# Reshaping a minibinder against ribosomal protein uS5

A stretch of β-strand, a phenylalanine on a neighbouring strand and a short loop running into a helix make up the surface this binder covers. The patch mixes hydrophobic side chains, acidic ones and exposed backbone, and it belongs to small ribosomal subunit protein uS5 from *Methanosarcina barkeri*.

The target sequence: MAFDEEWIPKTRLGKLVMEGQVASMEEAIKSGLPIREPQIIDMLLPDLEDEVLDINMVQRMTDSGRRVKFRATVIVGNRNGYVGLGQAKDVQVGPAIRKAIDAAKLDITYIHRGCGSWECACGLPHTVPYEVTGKAGSVSVTLIPAPRGLGIAAGNTATKVLEKAGIKDVWTKTFGTTRSTLNFAKATFDALNQVNVMRLPVYCKEEA

The starting design, a 77-residue minibinder: DMRMMLIMHIRPVLEERDFGIPKKHVRDIIRMITRKLKRMSRKYRRPARMLERVLRTNSIRKWYRTLEEVLEELERQ

Folding the sequences together gives this model.
Amino acid sequence: MAFDEEWIPKTRLGKLVMEGQVASMEEAIKSGLPIREPQIIDMLLPDLEDEVLDINMVQRMTDSGRRVKFRATVIVGNRNGYVGLGQAKDVQVGPAIRKAIDAAKLDITYIHRGCGSWECACGLPHTVPYEVTGKAGSVSVTLIPAPRGLGIAAGNTATKVLEKAGIKDVWTKTFGTTRSTLNFAKATFDALNQVNVMRLPVYCKEEA
Amino acid sequence: DMRMMLIMHIRPVLEERDFGIPKKHVRDIIRMITRKLKRMSRKYRRPARMLERVLRTNSIRKWYRTLEEVLEELERQ
């Protein structure tokens, strides 16, 4: 576990987090400092879960020829708005997973959930606030707000991404192949990120 | 060849059994392997069912033993 190896921050944000001057993800994001150490996420989001979505064998071209590596695709999330998607390669599966988890932590984002369904209009953060579309390669995923109680109407990969983000109700439309787990996960994650780009009305963070 | 790709996935997991992969991630990997076996061909239905059944036991030792059996079956073909 790193019992014989304490985290020694290498970045300014890491030092501020270790010292306690930055104690929340909100403060870290407002600081404007880049999050470059996954330990920052470990300190600020101790309830973060991870799940391996896929492992693919890939060929790596090196100066000495062809090498086989494994690419792990991992989703991390606290089921309460923070979600990250990561991928990493290694000659061994275990290290690939560990690297992918770290990469997901460094790509973590907050999703401003809401109630975009005209039917329930509850104001609670249970779905996406409006229809958004994400793309990765030839795969496209559209997230459509749904009323409370519907659940996640999506395929296996998209459901795992959406659950980690804390989405409880949503319809989805997909285009492209479902066999490309990496691109499907990326497209779903890209769709979630579109919520942030569109600059939504301010929602109460206590509800998120 | 998808058979060979699966062999190259399973072998490293078995080699890393004693130190490298948390139990929850082994479960994720087994679920992934099972899905890939089901997509390949009907002749791999038995190995896929073996993996599905063993996950219910909640025993990582049995999980790895079953992975060994699946690997042997794939290698025989």

Every structure here is predicted, and every verdict on binding is computed from those models rather than measured. Each step makes one substitution in the running best, which at first is the starting design.

## Step 1: I21→L

The binder's I21 sits in the loop between its first two helices and rests against target G94. Does I21→L sacrifice binding strength?

Yes, predicted strength is sacrificed, and the variant has no reliable pose. Leucine is the same size but branches differently, so shape may matter here.

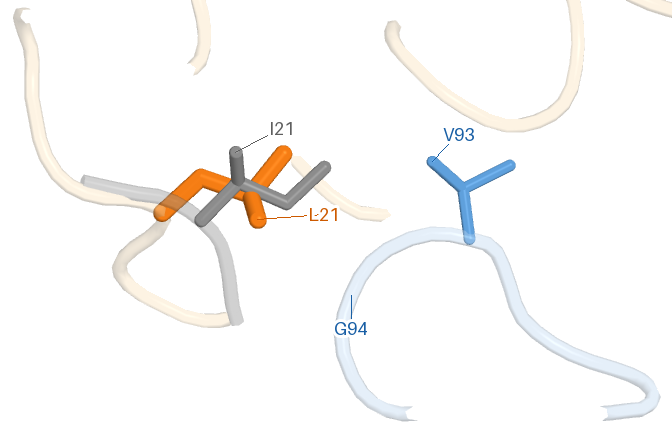
I21→L beside target V93 and G94, with the old side chain gray, the new one orange and target residues blue. Here and below, any dashes link polar atoms that lie close in one sampled model; the text follows the consensus of the predictions, so the two can differ.

## Step 2: P12→I

P12, in the binder's first helix, touches target F70. Would the P12→I variant bind less well than the running best?

Yes, less well, according to the prediction. Isoleucine seems a reasonable partner for an aromatic ring, but the model cannot place this variant with confidence, leaving the cause unclear.

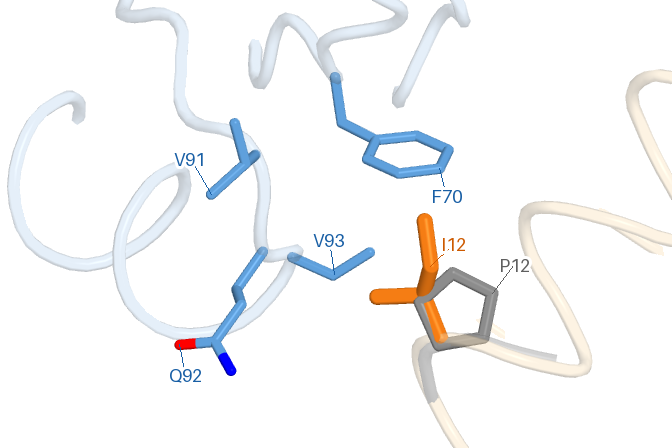
P12→I laid onto the earlier design's pose, near target F70, Q92 and V93.

## Step 3: E16→R

The binder's E16, also in helix 1, lies against target Q92 and V93 and hydrogen-bonds to the backbone of V93 and G94. Does E16→R improve binding?

No, it is a predicted regression, with no dependable pose. Backbone NH groups at the start of a target helix may be poor company for a long, positive side chain.

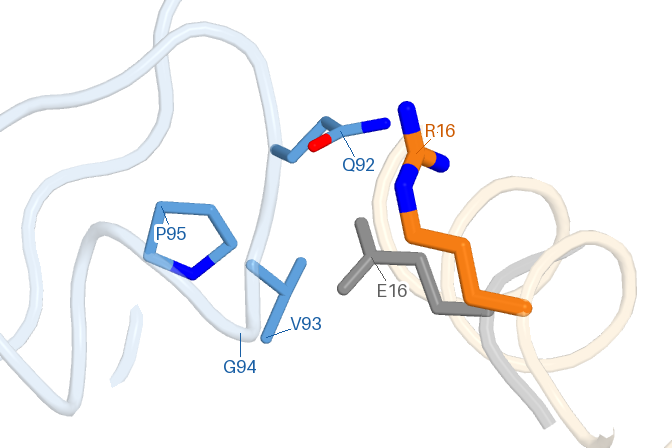
E16→R laid onto the earlier design's pose, near target Q92 through P95.

## Step 4: I29→M

In the binder's second helix, I29 nestles against target I55 and I97. Does I29→M help or hurt?

It hurts predicted binding, and the binder's placement becomes uncertain. Flexible methionine may fit these hydrophobic neighbours less snugly. The starting design remains the running best.

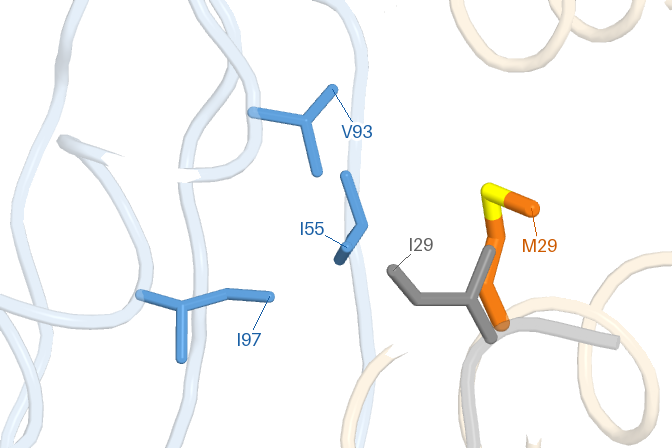
I29→M laid onto the earlier design's pose, near target I55, V93 and I97.

## Step 5: M32→I

One turn along binder helix 2, M32 contacts target D54 and I55. Does M32→I make the binder stickier?

Yes, far stickier in the prediction, and the substitution is carried forward. I32 lies along target V52, L53 and D54, while binder H9 loses its packing against target M57, and binder I29 against target I55. A compact, branched side chain probably sits better on this strand.

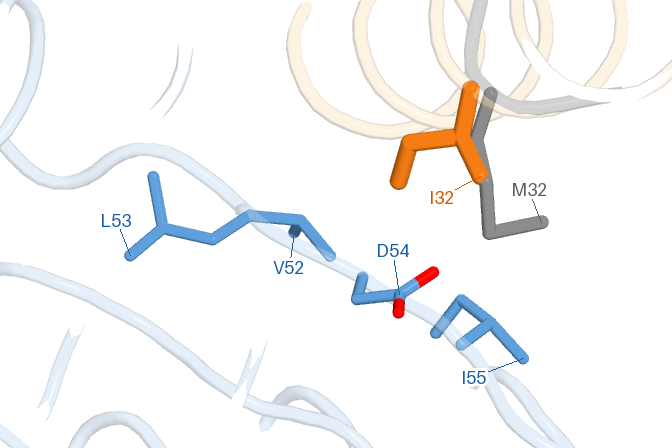
M32→I with target V52, L53, D54 and I55.

## Step 6: E16→Q

Binder E16 still touches target Q92 and V93 and bonds to the backbone of V93 and G94. Does E16→Q favour binding or disfavour it?

The model says it disfavours it. Q16 keeps the Q92 contact and the V93 hydrogen bond but loses the other two interactions, and binder I21 comes away from target G94. Together, those losses may loosen this end of the interface in this particular design.

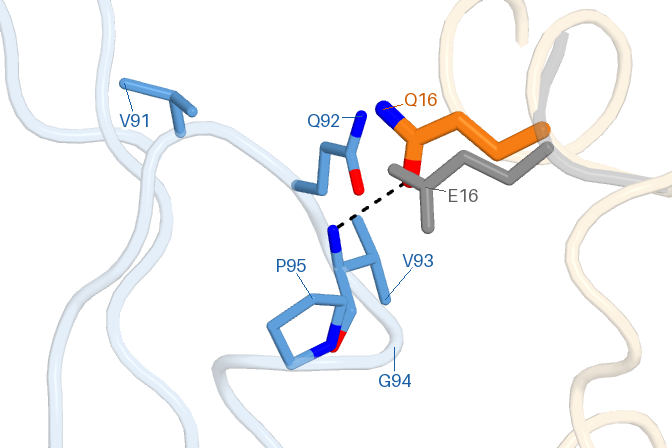
E16→Q with target V91 through P95.

## Step 7: P12→D

The binder's P12 has target F70 as its only steady partner. Does P12→D sacrifice binding strength?

No, predicted strength improves, and D12 joins the running best. It touches target F70, Q92 and V93 and hydrogen-bonds to the V93 backbone. Binder H9 gains contact with target I55 and F70, while target V93 picks up binder I29 and loses its packing with binder E16. The gain could come from this resettling or from removing a helical proline, so the new bond cannot simply take the credit.

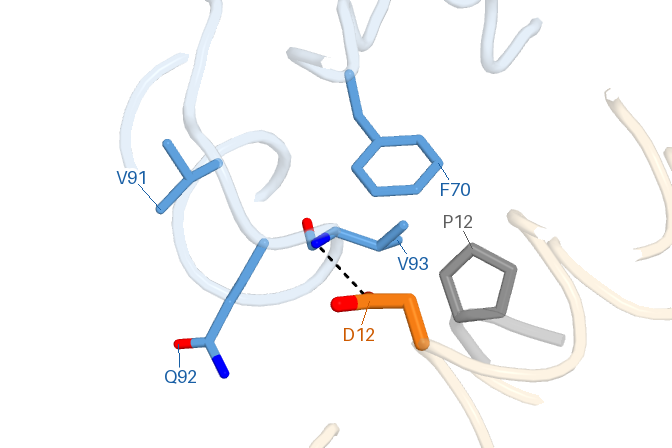
P12→D with target F70, V91, Q92 and V93.

## Step 8: R35→K

R35, in binder helix 2, only grazes target L53 and T181. Would the R35→K variant bind less well?

No, it is expected to bind about as well, so R35 stays. Lysine brushes target N156, T157 and T181, apparently exchanging one loosely engaged positive charge for another.

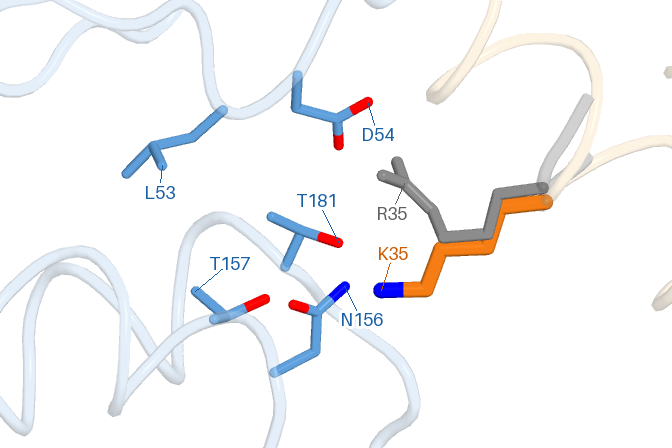
R35→K with target L53, D54, N156, T157 and T181.

## Step 9: H9→L

H9, in binder helix 1, leans on target I55 and F70. Does the H9→L variant represent an improvement?

Yes, a predicted improvement, and it becomes the running best. L9 keeps both partners and adds target V93. Binder M5 gains target I55 and N56, binder I29 moves from target V93 to I55, and binder M8 leaves target V68. This hydrophobic cluster likely prefers a nonpolar side chain to histidine.

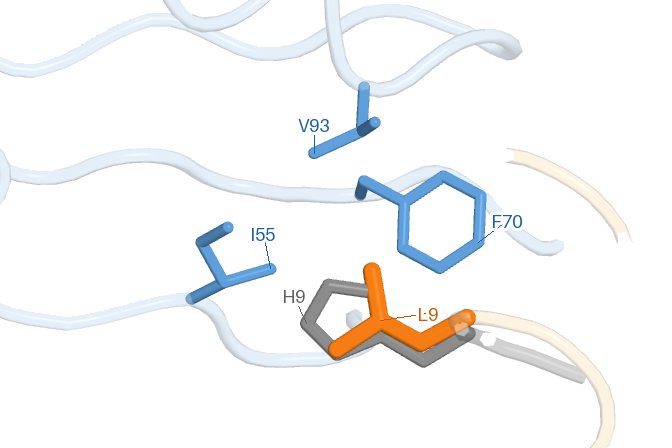
H9→L with target I55, F70 and V93.

## Step 10: I32→R

The binder's I32 now spans the target strand from V52 to I55. Does I32→R help or hurt?

It hurts predicted binding badly. R32 makes a salt bridge with target D54 and a hydrogen bond to the L53 backbone, but gives up V52 and I55. The pose shifts, and binder R35 loses its own bridge to D54. The new polar contacts apparently cannot repay the lost hydrophobic fit.

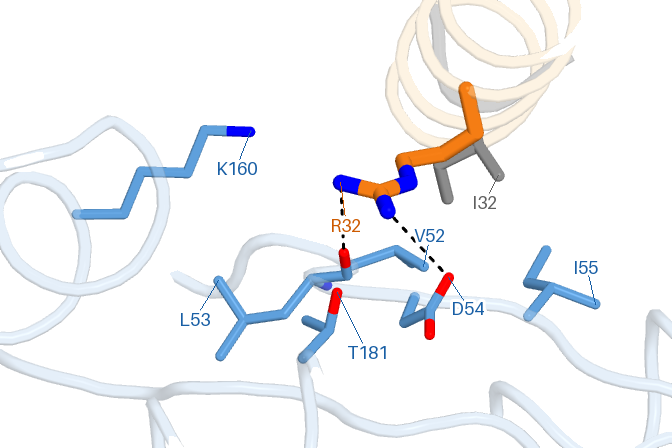
I32→R with target V52 through I55, K160 and T181.

## Step 11: P22→S

P22, in the binder's loop, makes no lasting contact with the target. Does P22→S make the binder stickier?

No, it is modelled as about equally sticky, and P22 stays. Serine finds no steady partner either, which may be why. New contacts elsewhere, including a hydrogen bond from the backbone of binder G20 to target R98, bring no clear benefit.

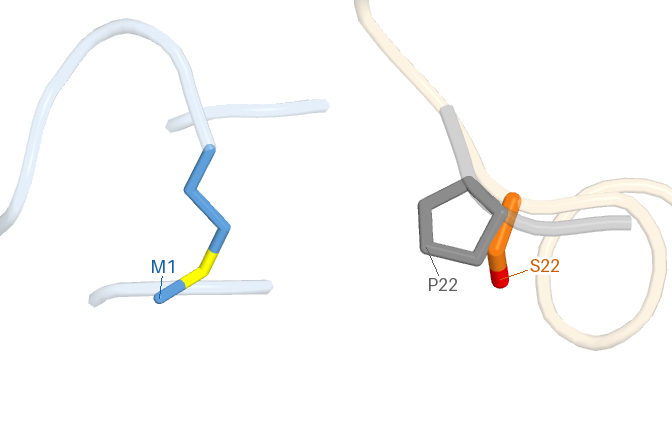
P22→S with target M1.

## Step 12: D12→I

Binder D12 contacts target F70, Q92 and V93 and bonds to the V93 backbone. Does D12→I favour binding or disfavour it?

Neither, the prediction suggests, so D12 remains. I12 touches only F70, while target V93 trades binder L9 for binder E16 and I29. Isoleucine fared poorly here in step 2, so perhaps the surrounding interface is now better able to accommodate it.

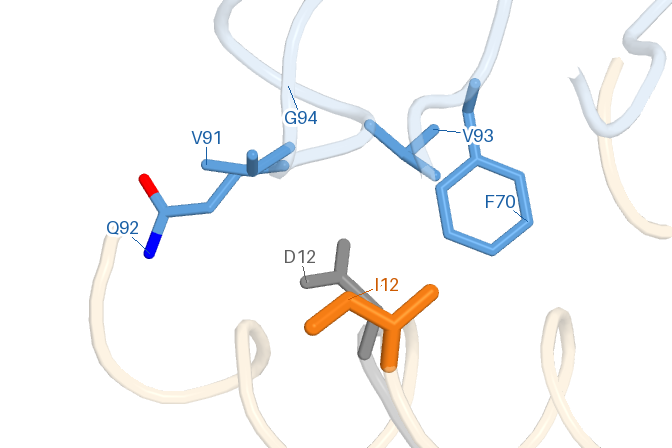
D12→I with target F70 and V91 through G94.

## Step 13: E16→H

In the running best, binder E16 touches target Q92 and bonds to the backbone of V93 and G94. Does E16→H sacrifice binding strength?

No, computed strength is preserved, though without a gain E16 stays. H16 retains only the Q92 contact. Binder M8 gains target V68 and binder I29 gains target V93, which may offset the missing hydrogen bonds.

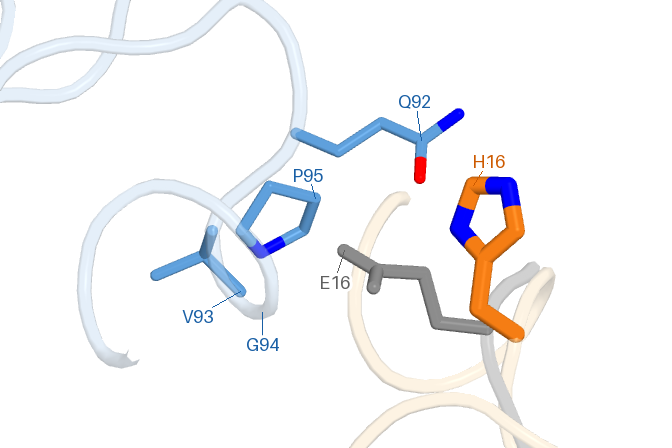
E16→H with target Q92 through P95.

## Step 14: R35→N

The binder's R35 now forms a salt bridge with target D54. Would the R35→N variant bind less well?

No, about as well in the model, and the running best is unchanged. N35 has no stable target contact. The bridge seems dispensable, perhaps because binder K36 also pairs with D54.

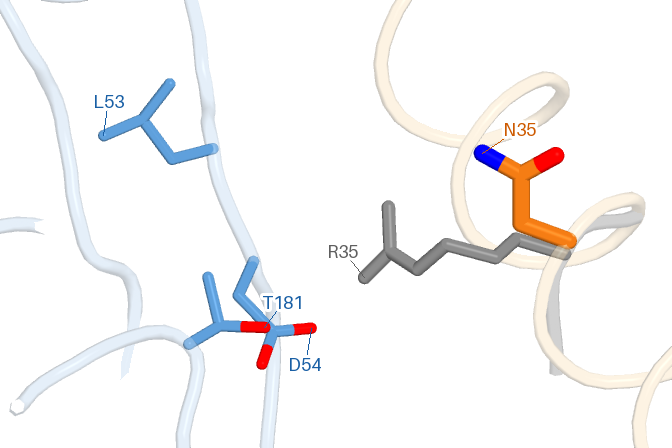
R35→N with target L53, D54 and T181.

## Step 15: E16→N

Binder E16 reaches past target Q92 to the backbone of V93 and G94, and asparagine is shorter and neutral. Is E16→N an improvement?

No, predicted binding is neither better nor worse, and E16 is kept. N16 hydrogen-bonds to Q92 instead, and binder M8 gains target V68. With binder D12 available to the V93 backbone, position 16 may matter less than it did in step 6.

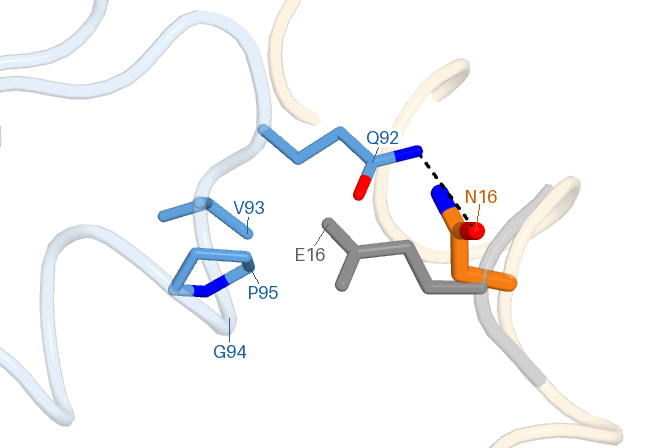
E16→N with target Q92 through P95.

## Step 16: D28→H

D28, in binder helix 2, touches target V52 and hydrogen-bonds to its backbone, close to the like charge of target E51. Does D28→H help or hurt?

Neither, by the prediction, so D28 stays. H28 lies against E51 and V52 and keeps the backbone bond, which may matter more than relieving the repulsion.

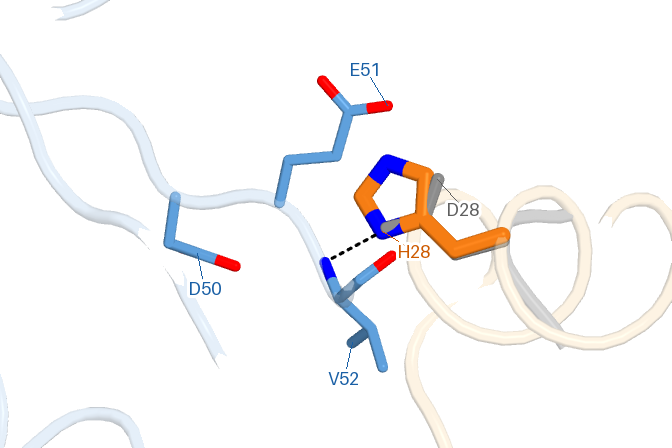
D28→H with target D50, E51 and V52.

## Step 17: L9→F

Binder L9 sits among target I55, F70 and V93. Does L9→F make the binder stickier?

No, it is predicted to be about equally sticky, and L9 remains. F9 meets the same three residues, although binder M5 loses target I55 and N56, and binder I29 switches from target I55 to V93. The cluster seems to accept a larger hydrophobic group without rewarding it.

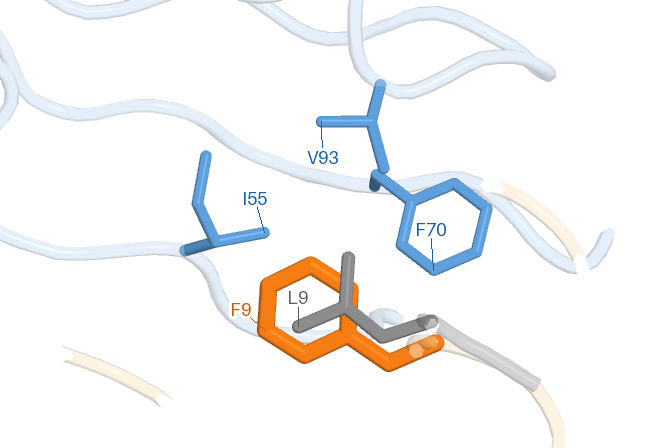
L9→F with target I55, F70 and V93.

## Step 18: D28→L

Binder D28 holds the backbone of target V52 while sitting near acidic E51. Does D28→L favour binding or disfavour it?

It strongly disfavours predicted binding and is dropped. L28 touches E51 and V52, but its side chain cannot hydrogen-bond, and binder I32 loses target L53. Since histidine keeps the bond and is tolerated, losing it is the likely cause.

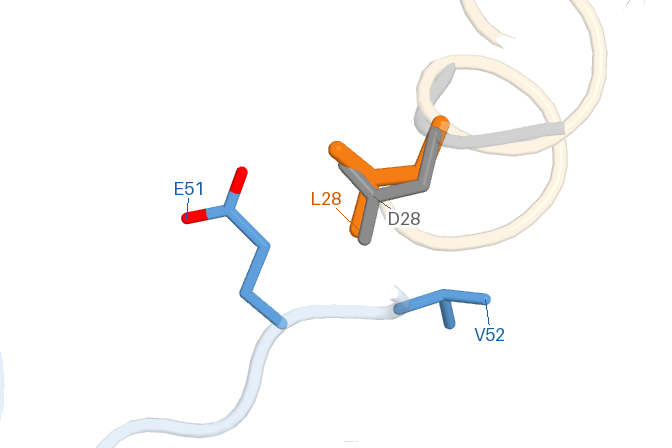
D28→L with target E51 and V52.

## The overall best: M32→I, P12→D and H9→L

With these three substitutions, the design has a confidently modelled interface and is predicted to bind far better than the start.

Its sequence: DMRMMLIMLIRDVLEERDFGIPKKHVRDIIRIITRKLKRMSRKYRRPARMLERVLRTNSIRKWYRTLEEVLEELERQ

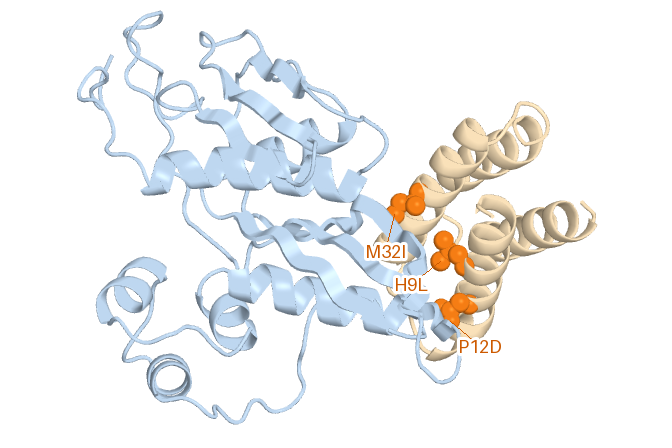
The final complex, with the target pale blue, the binder pale orange and side chains that differ from the start as orange spheres.

## What this target wants from a binder

The predictions favour a hydrophobic centre. That means compact, branched isoleucine at binder position 32 along target V52 to I55, and leucine or phenylalanine at position 9 against target I55, F70 and V93. Isoleucine is also preferred at binder positions 21 and 29, though each faced only one alternative, in the starting design.

Around that centre, they favour a side chain at binder position 28 that can hydrogen-bond to the target's V52 backbone, such as aspartate or histidine. Aspartate beats proline at position 12, although isoleucine matches it in the improved design. That design also tolerates histidine or asparagine in place of E16, and binder positions 22 and 35 respond little to the substitutions tried.

Above all, the models argue against arginine at binder position 32 and leucine at 28, and in the earlier designs against arginine or glutamine at 16. On this acidic strand, they reward a close hydrophobic fit and a backbone hydrogen bond more than a salt bridge.